Mutations in a minibinder designed against a YlqD family protein

The target was a YlqD family protein from Desulfitobacteriaceae, possibly a single domain of it.

Target sequence: MSSITIFRQILIKELITEGSKSNTTKQINKEINNVMDELKKFEDNKTKALTEASLRGSDQNQLDRFRQQFENNSSSYHLQRDELLQKLEAVSQFKIGEEIVLASVEGPYELQIGQTLQEATVAEIIIKDGIVVEIRNC

Starting binder: SKRSLFFFPLAIPASDPERAYKIIKKRLKQMGNEKAIKQLDRIYKRHPDDTLKLILFYFKVLQ

Structure prediction before any mutation:
């Protein structure tokens, strides 16, 4: 037997199309709107809670503690929105027809005598519009 | 189910080392990983045309 199984990196690449860029942009915008809607609901609830606490006679220290609790709880929404905005900017820079690396996974590979070092070190999977269209074993 | 670029954690141009470098550096700054930023700068300076080397370094940082 002249082979051995090794583990190598497999790059997952997207071939950018007008459709994939458009669909990705729409999905990111939808998620931004969802986060903004949730943040709006959260801010409305904060306003109600502070108004009720003030009407019940809460002092300024108590109101400040309520405000801080709400801000601590809202920070994850701000992070989500910022990450989505960064993704949107990145997608806006993609060119039709270019390959974009999305991920790297590790998989087994049967290495045989006579194969090149490139075949042993990195492979690539090319996805176009959700479908694997090419596998490069270097 | 259909997945778009939106659901992947990375989106790095495979054949444009300058754009890849800028994207990776920005993400490392957001992570606050100053050691990785310095190493990225050295890799890009020494291998300015090798996009794969930048990408594989970034994957190693992300582990």
């Amino acid at each position: 037997m002249s082979s051995i199984t090794i583990f190598r990196q497999i790059l997952i690449k997207e071939l950018i199309t007008e459709g994939s860029k458009s669909n990705t942009t729409k999905q990111i915008n939808k998620e931004i709107n969802n986060v903004m809607d949730e943040l709006k609901k959260f801010e409305d609830n904060k306003t109600k809670a502070l108004t009720e606490a003030s009407l019940r006679g809460s002092d300024q220290n108590q109101l400040d503690r309520f405000r801080q609790q709400f801000e601590n709880n809202s920070s994850s929404y701000h992070l989500q929105r910022d990450e989505l905005l960064q993704k949107l900017e990145a997608v806006s820079q993609f060119k039709i027809g270019e390959e974009i690396v999305l991920a790297s996974v590790e998989g087994p590979y049967e290495l045989q005598i006579g194969q090149t070092l490139q075949e042993a070190t990195v492979a690539e999977i090319i996805i176009k519009d959700g479908i694997v269209v090419e596998i490069r074993n270097c | 189910s259909k997945r778009s670029l939106f659901f992947f954690p990375l989106a790095i141009p495979a054949s444009d080392p300058e754009r890849a470098y800028k994207i990776i550096k920005k993400r490392l700054k957001q992570m606050g990983n100053e050691k990785a930023i310095k190493q990225l700068d050295r890799i890009y300076k020494r291998h300015p045309d090798d996009t794969l080397k930048l990408i594989l370094f970034y994957f190693k940082v992300l582990q």

All structures and binding effects described here were computed, not measured.

Round 1 tested S4L in a binder loop, where the serine lay against target T24 and hydrogen-bonded to Q27. The variant scored about level with the starting design, which remained the incumbent, or best design so far. L4 made no persistent target contact, suggesting that the serine's interactions had contributed little.

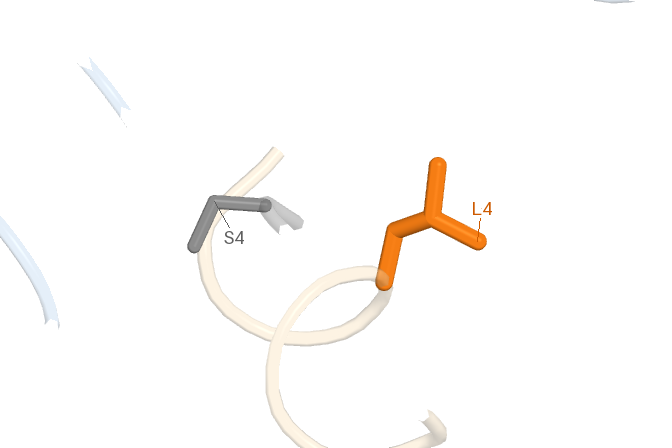
S4L, with the old binder superposed on the new pose and no target residue near enough to draw; close-ups show old side chains in gray, new ones in orange and target residues in blue. Each close-up shows one of several predicted models, with close polar atoms joined by dashes; some don't hold up in repeat predictions, and the text doesn't count them.

In round 2, I12F replaced a binder loop residue whose backbone hydrogen-bonded to that of V101, in a target strand. The variant was predicted to bind far more weakly than the incumbent. It could not be placed reliably on the target, so any explanation is tentative, but the bulky ring may have interfered with the close approach that backbone pairing requires.

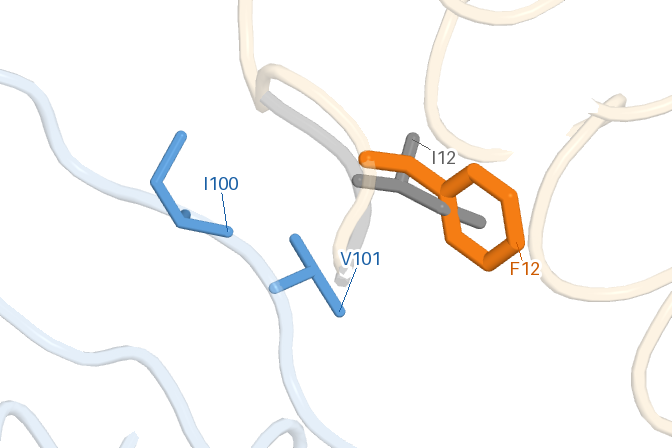
I12F with target I100 and V101.

Round 3 introduced I55Y in the binder's third helix, where the isoleucine rested against target V101. This mutation was expected to reduce affinity greatly. No dependable binding pose emerged. Tyrosine is larger and carries a polar hydroxyl, and it may have been a poor fit for a site suited to a compact aliphatic group.

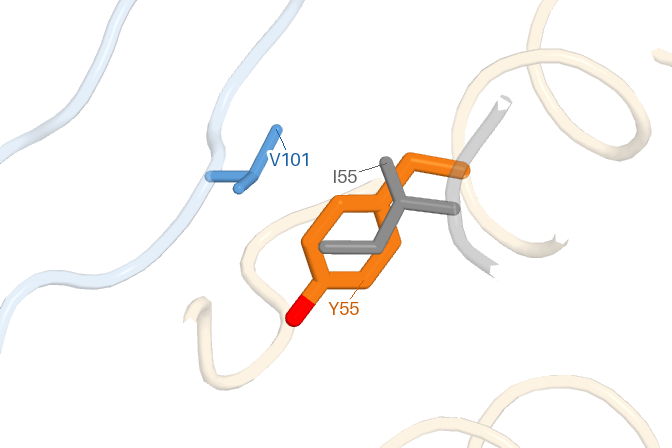
I55Y with target V101.

Round 4 examined Q30R in the binder's first helix, where the glutamine hydrogen-bonded to target Q86. Predicted affinity was essentially unchanged, and the incumbent was retained. R30 leaned against Q86 without the hydrogen bond, which implied that this bond was dispensable or that the new contact made up for it.

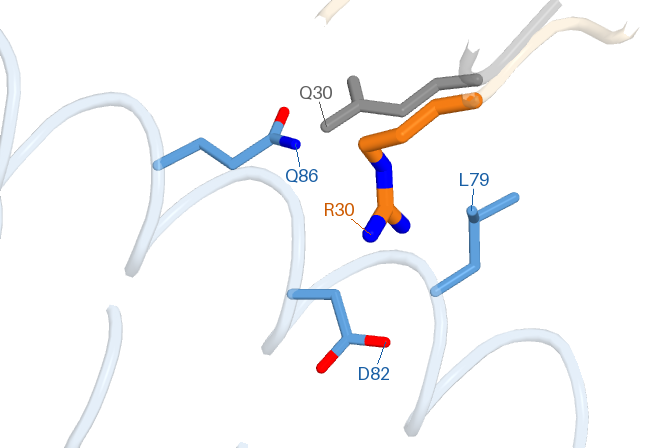
Q30R with target L79, D82 and Q86.

The mutation in round 5 was A11L, at a binder loop alanine that only grazed target F94, I100, V101 and L102. The variant was predicted to bind far more tightly and became the incumbent. The new leucine packed against target K87 and F94, and its backbone hydrogen-bonded to that of V101. It probably filled hydrophobic space that alanine had left open, between the aromatic ring and the aliphatic part of the lysine, and so steadied the loop against the strand.

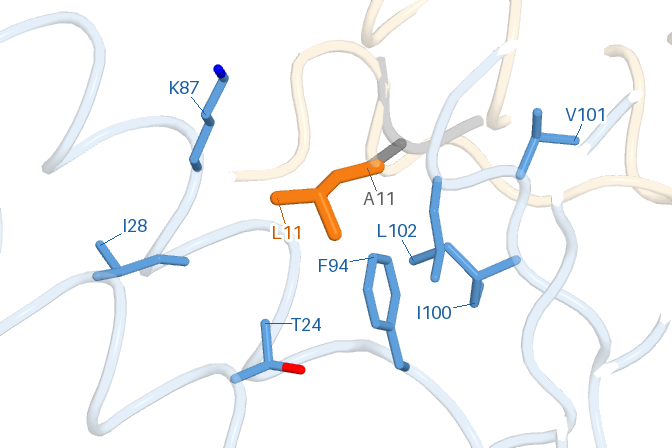
A11L with target T24, I28, K87, F94, I100, V101 and L102.

Round 6 returned to S4L, now on the A11L background, in which the serine only brushed target Q27. The variant scored below the incumbent. L4 again found no lasting partner. Binder F8 exchanged its packing with target L102 for Q27, the binder's P9 backbone bonded to target K87, and binder L11 reached target T24. Since the same mutation had been neutral earlier, its cost may have depended on how the surrounding loop was arranged.

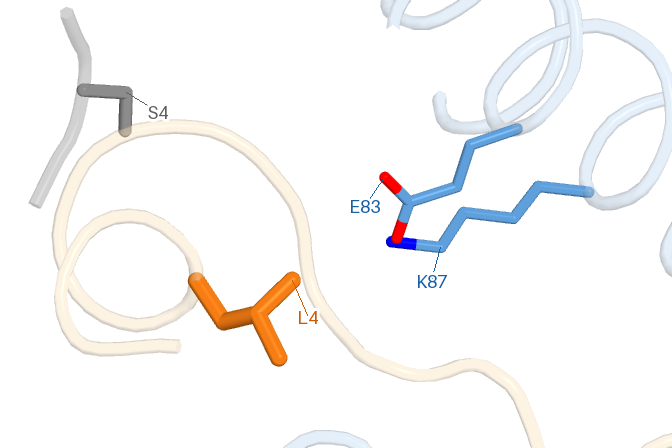
S4L with target E83 and K87, the old binder superposed on the new pose.

In round 7, L10F altered a binder loop leucine that lay across target V101, L102 and A103 and shared a backbone hydrogen bond with L102. The mutation was expected to reduce affinity. F10 kept that bond and the packing with L102 and A103 but lost V101, while binder L11 gained contact with target T24. The flat ring perhaps followed the strand's surface less closely than the branched leucine had.

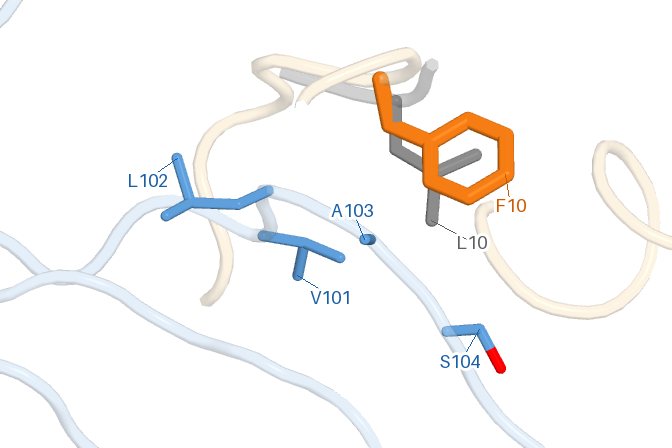
L10F with target V101, L102, A103 and S104.

Round 8 tested F8H, at a binder loop residue that contacted target L102 and hydrogen-bonded through its backbone to K87. The variant scored on a par with the incumbent and was not carried forward. H8 made only glancing contact with target E31 and K87. However, binder P9 took over both of the former interactions and binder L11 gained target T24, so neighboring residues appeared to compensate.

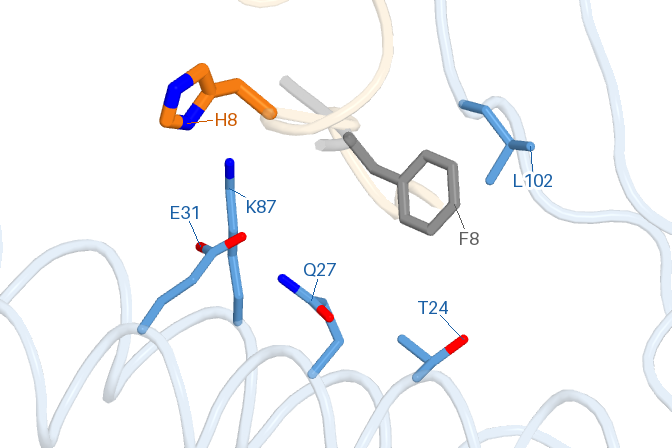
F8H with target T24, Q27, E31, K87 and L102.

Round 9 placed Q30Y in the binder's first helix, removing the glutamine that hydrogen-bonded to target Q86. Weaker binding was predicted. Y30 rested against Q86 without the bond. Arginine had done the same at no cost, so the contacts did not explain the difference, although a rigid ring may have suited this polar site less well than a flexible chain.

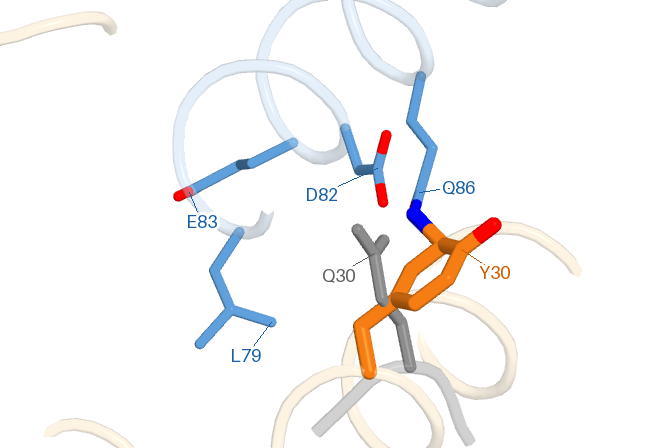
Q30Y with target L79, D82, E83 and Q86.

In round 10, I55K replaced the binder isoleucine that met target V101. The variant scored far below the incumbent. As with tyrosine, its position on the target was left uncertain. Burying a charge beside valine would be costly, and the two substitutions together suggested a need for a nonpolar side chain of moderate size.

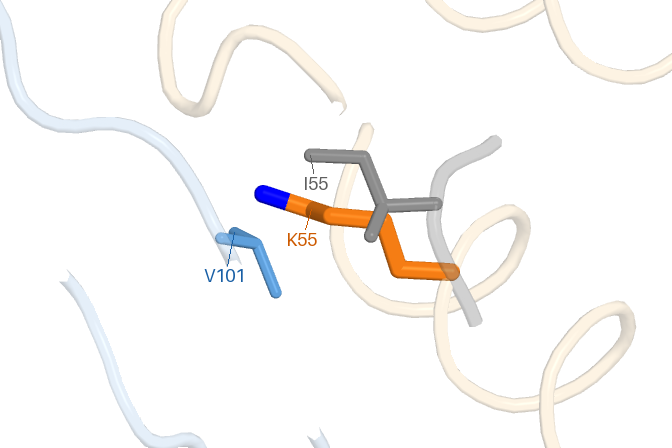
I55K with target V101.

Round 11 examined A14G in the binder loop, where the alanine contacted target K13 and E99 and formed a backbone hydrogen bond with E99. A large reduction in affinity was expected. The binder shifted on the target, and G14 paired with the backbone of E106 instead. Glycine has no side chain and allows more backbone freedom, which may have loosened the loop's original alignment.

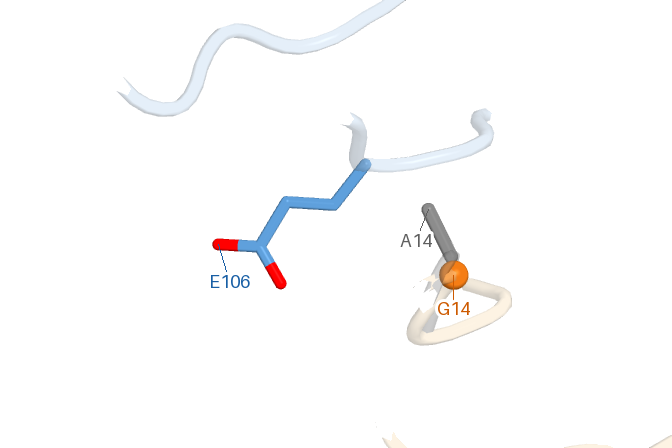
A14G with target E106, the old binder superposed on the new pose.

The mutation in round 12, F7L, changed a binder loop residue that had only marginal contact with target Q27. The variant was predicted to bind more weakly than the incumbent. L7 merely skimmed target K87, and binder P9 gained packing with target L102. These small changes offered no clear reason for the decline.

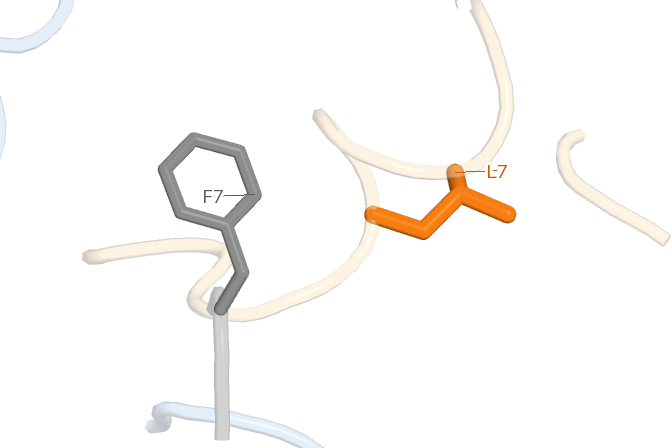
F7L, with the old binder superposed on the new pose and no target residue near enough to draw.

Round 13 introduced P9D at a binder loop proline that sat against target A103. The variant scored below the incumbent. D9 lost that packing but made backbone hydrogen bonds to target K87 and L102, and binder F8 gained contact with target Q27. The added bonds may not have repaid the loss of proline's rigidity and the placement of a charge near a nonpolar surface.

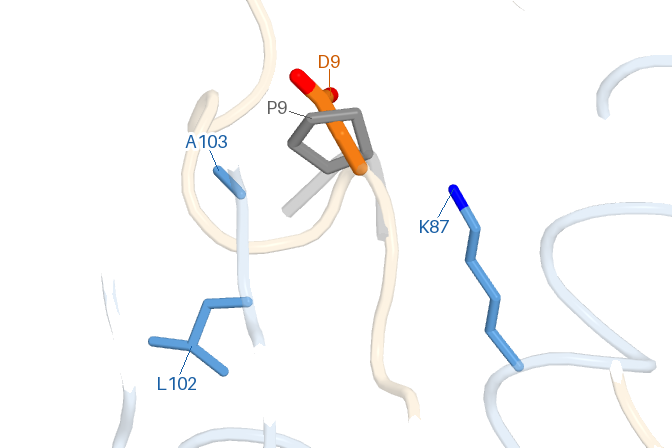
P9D with target K87, L102 and A103.

In round 14, R19Y removed an arginine in the binder's first helix that formed a salt bridge with target E98 while lying near the like charge of K95. Binding was predicted to be much weaker. The complex could not be modelled with confidence. Tyrosine may have lacked the reach, flexibility or hydrogen-bonding capacity needed along this polar stretch of the target.

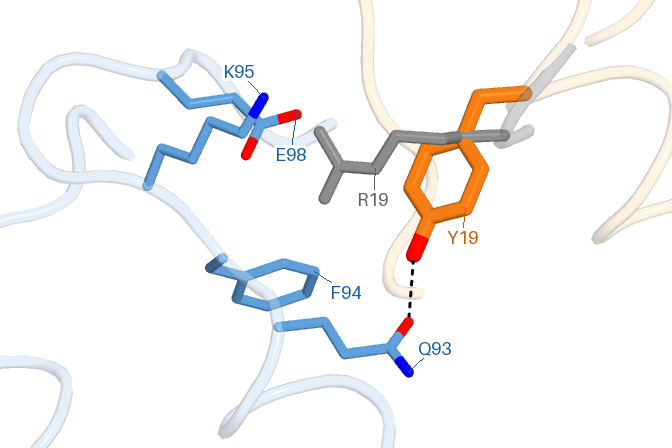
R19Y with target Q93, F94, K95 and E98.

Round 15 tested F6R, at a binder loop phenylalanine that made only light contact with target Q27. The mutation was expected to reduce affinity sharply. The pose moved, with R6 pairing with the backbone of target S104. Binder L5 and F7 came to lie against target A103 and binder F8 against V101, while binder L11 lost target K87. Replacing the ring with a charged group apparently let the loop slide along the strand, disturbing the leucine's packing.

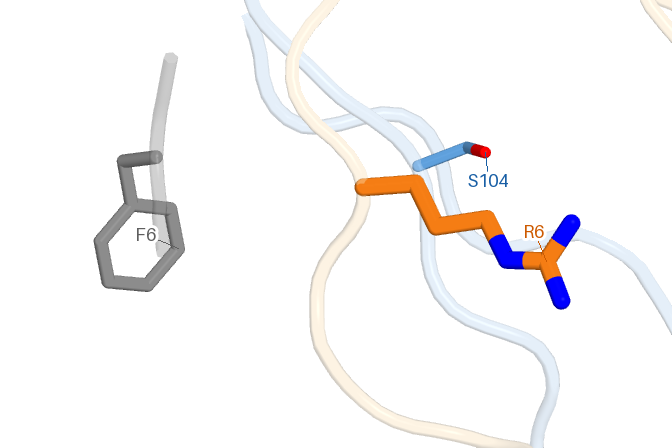
F6R with target S104, the old binder superposed on the new pose.

Round 16 examined Q30E, exchanging the binder amide that bonded to target Q86 for a carboxylate. The variant scored about the same as the incumbent, which was kept. E30 had no stable target contact, and the salt bridge between binder R19 and target E98 also disappeared. Neither interaction therefore seemed essential, and loss of that bridge alone was unlikely to explain the R19Y result.

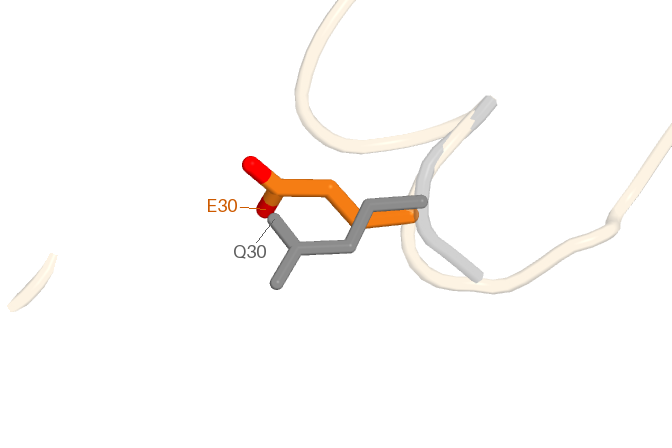
Q30E, with the old binder superposed on the new pose and no target residue near enough to draw.

In round 17, R27M changed a residue in the binder's first helix that lay at the fringe of target Q86 and A90. Lower affinity was expected. M27 made no consistent contact with the target, although binder L11 gained packing with target I100. So little direct contact was lost that the cause remained unclear.

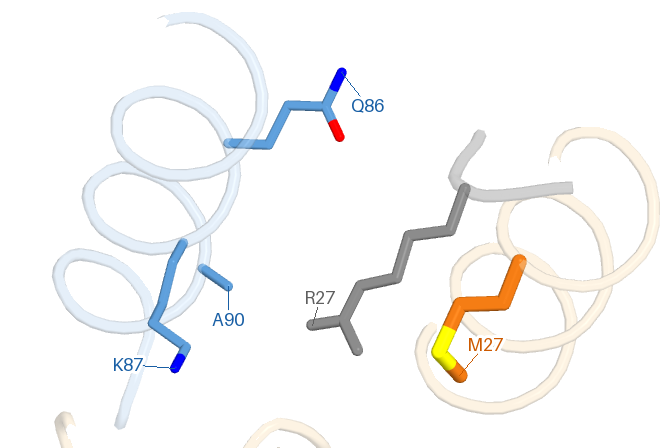
R27M with target Q86, K87 and A90.

Round 18 introduced A14Y at the binder alanine that touched target K13 and E99 and paired with the E99 backbone. The variant was predicted to bind more weakly. Y14 preserved the backbone bond and the K13 contact but packed with V101 in place of E99, and the binder's P9 backbone gained a bond to target K87. The ring may have been too large to settle comfortably at the strand's edge.

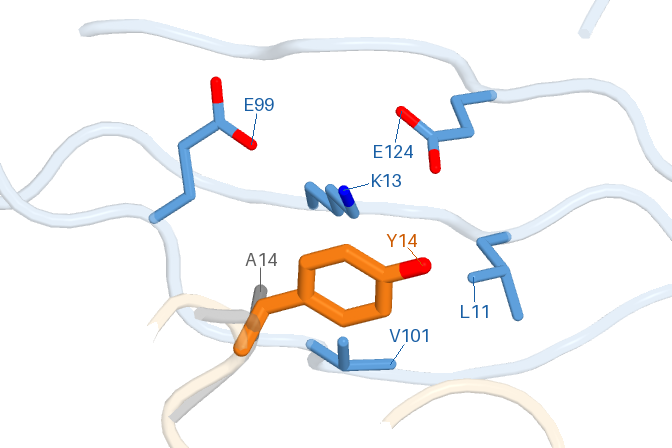
A14Y with target L11, K13, E99, V101 and E124.

Round 19 tested A14S at the same binder alanine, beside target K13 and E99. The mutation was expected to enhance affinity, and the variant became the incumbent. S14 gave up the alanine's packing but retained the backbone pairing and added a side-chain hydrogen bond to the E99 backbone. Serine probably suited the site because it was less flexible than glycine, much smaller than tyrosine and able to supply a hydroxyl.

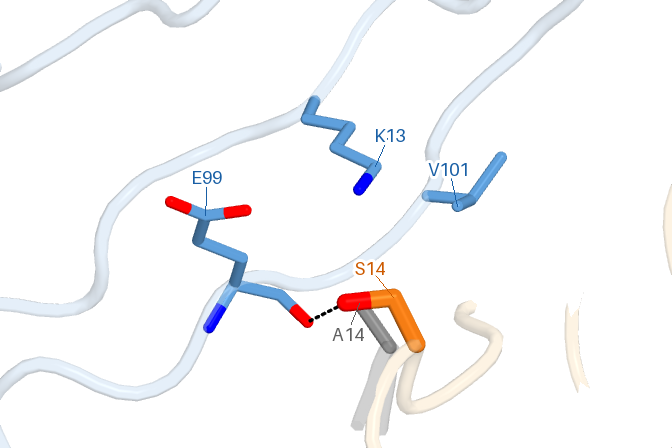
A14S with target K13, E99 and V101.

The best design overall carried A11L and A14S. It scored far above the starting binder, and its interface was predicted with confidence.

Final binder: SKRSLFFFPLLIPSSDPERAYKIIKKRLKQMGNEKAIKQLDRIYKRHPDDTLKLILFYFKVLQ

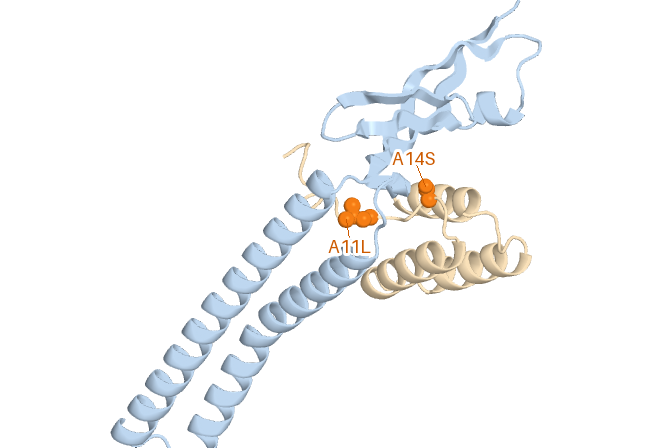
The final complex, with the target in pale blue, the binder in pale orange and the side chains that differ from the start as orange spheres.

Overall, the predictions favored a binder loop held along the target strand from E99 to S104, with binder I12 and S14 bonding to the backbones of V101 and E99. They favored leucine at binder position 11, against target K87 and F94, and a small hydrogen-bonding side chain at position 14. Binder I55 and F59 provided nonpolar cover for target L11 and V101, with F59 extending to A103 and S104. In the final model, binder L5 and F8 contacted target L102, and binder F6 lay against target Q27, I28, E31 and L84. Long polar side chains suited the helical edge, where binder R19 bonded to target Q93 and the A90 backbone, and binder K26 to target Q86.

The predictions disfavored aromatic replacements at binder positions 10, 12, 14, 19, 30 and 55, charged ones at 6, 9 and 55, and glycine at 14. They also favored retaining binder S4, F7 and R27, despite their sparse contacts. Histidine at binder position 8 and either charge at position 30 were tolerated without predicted gain.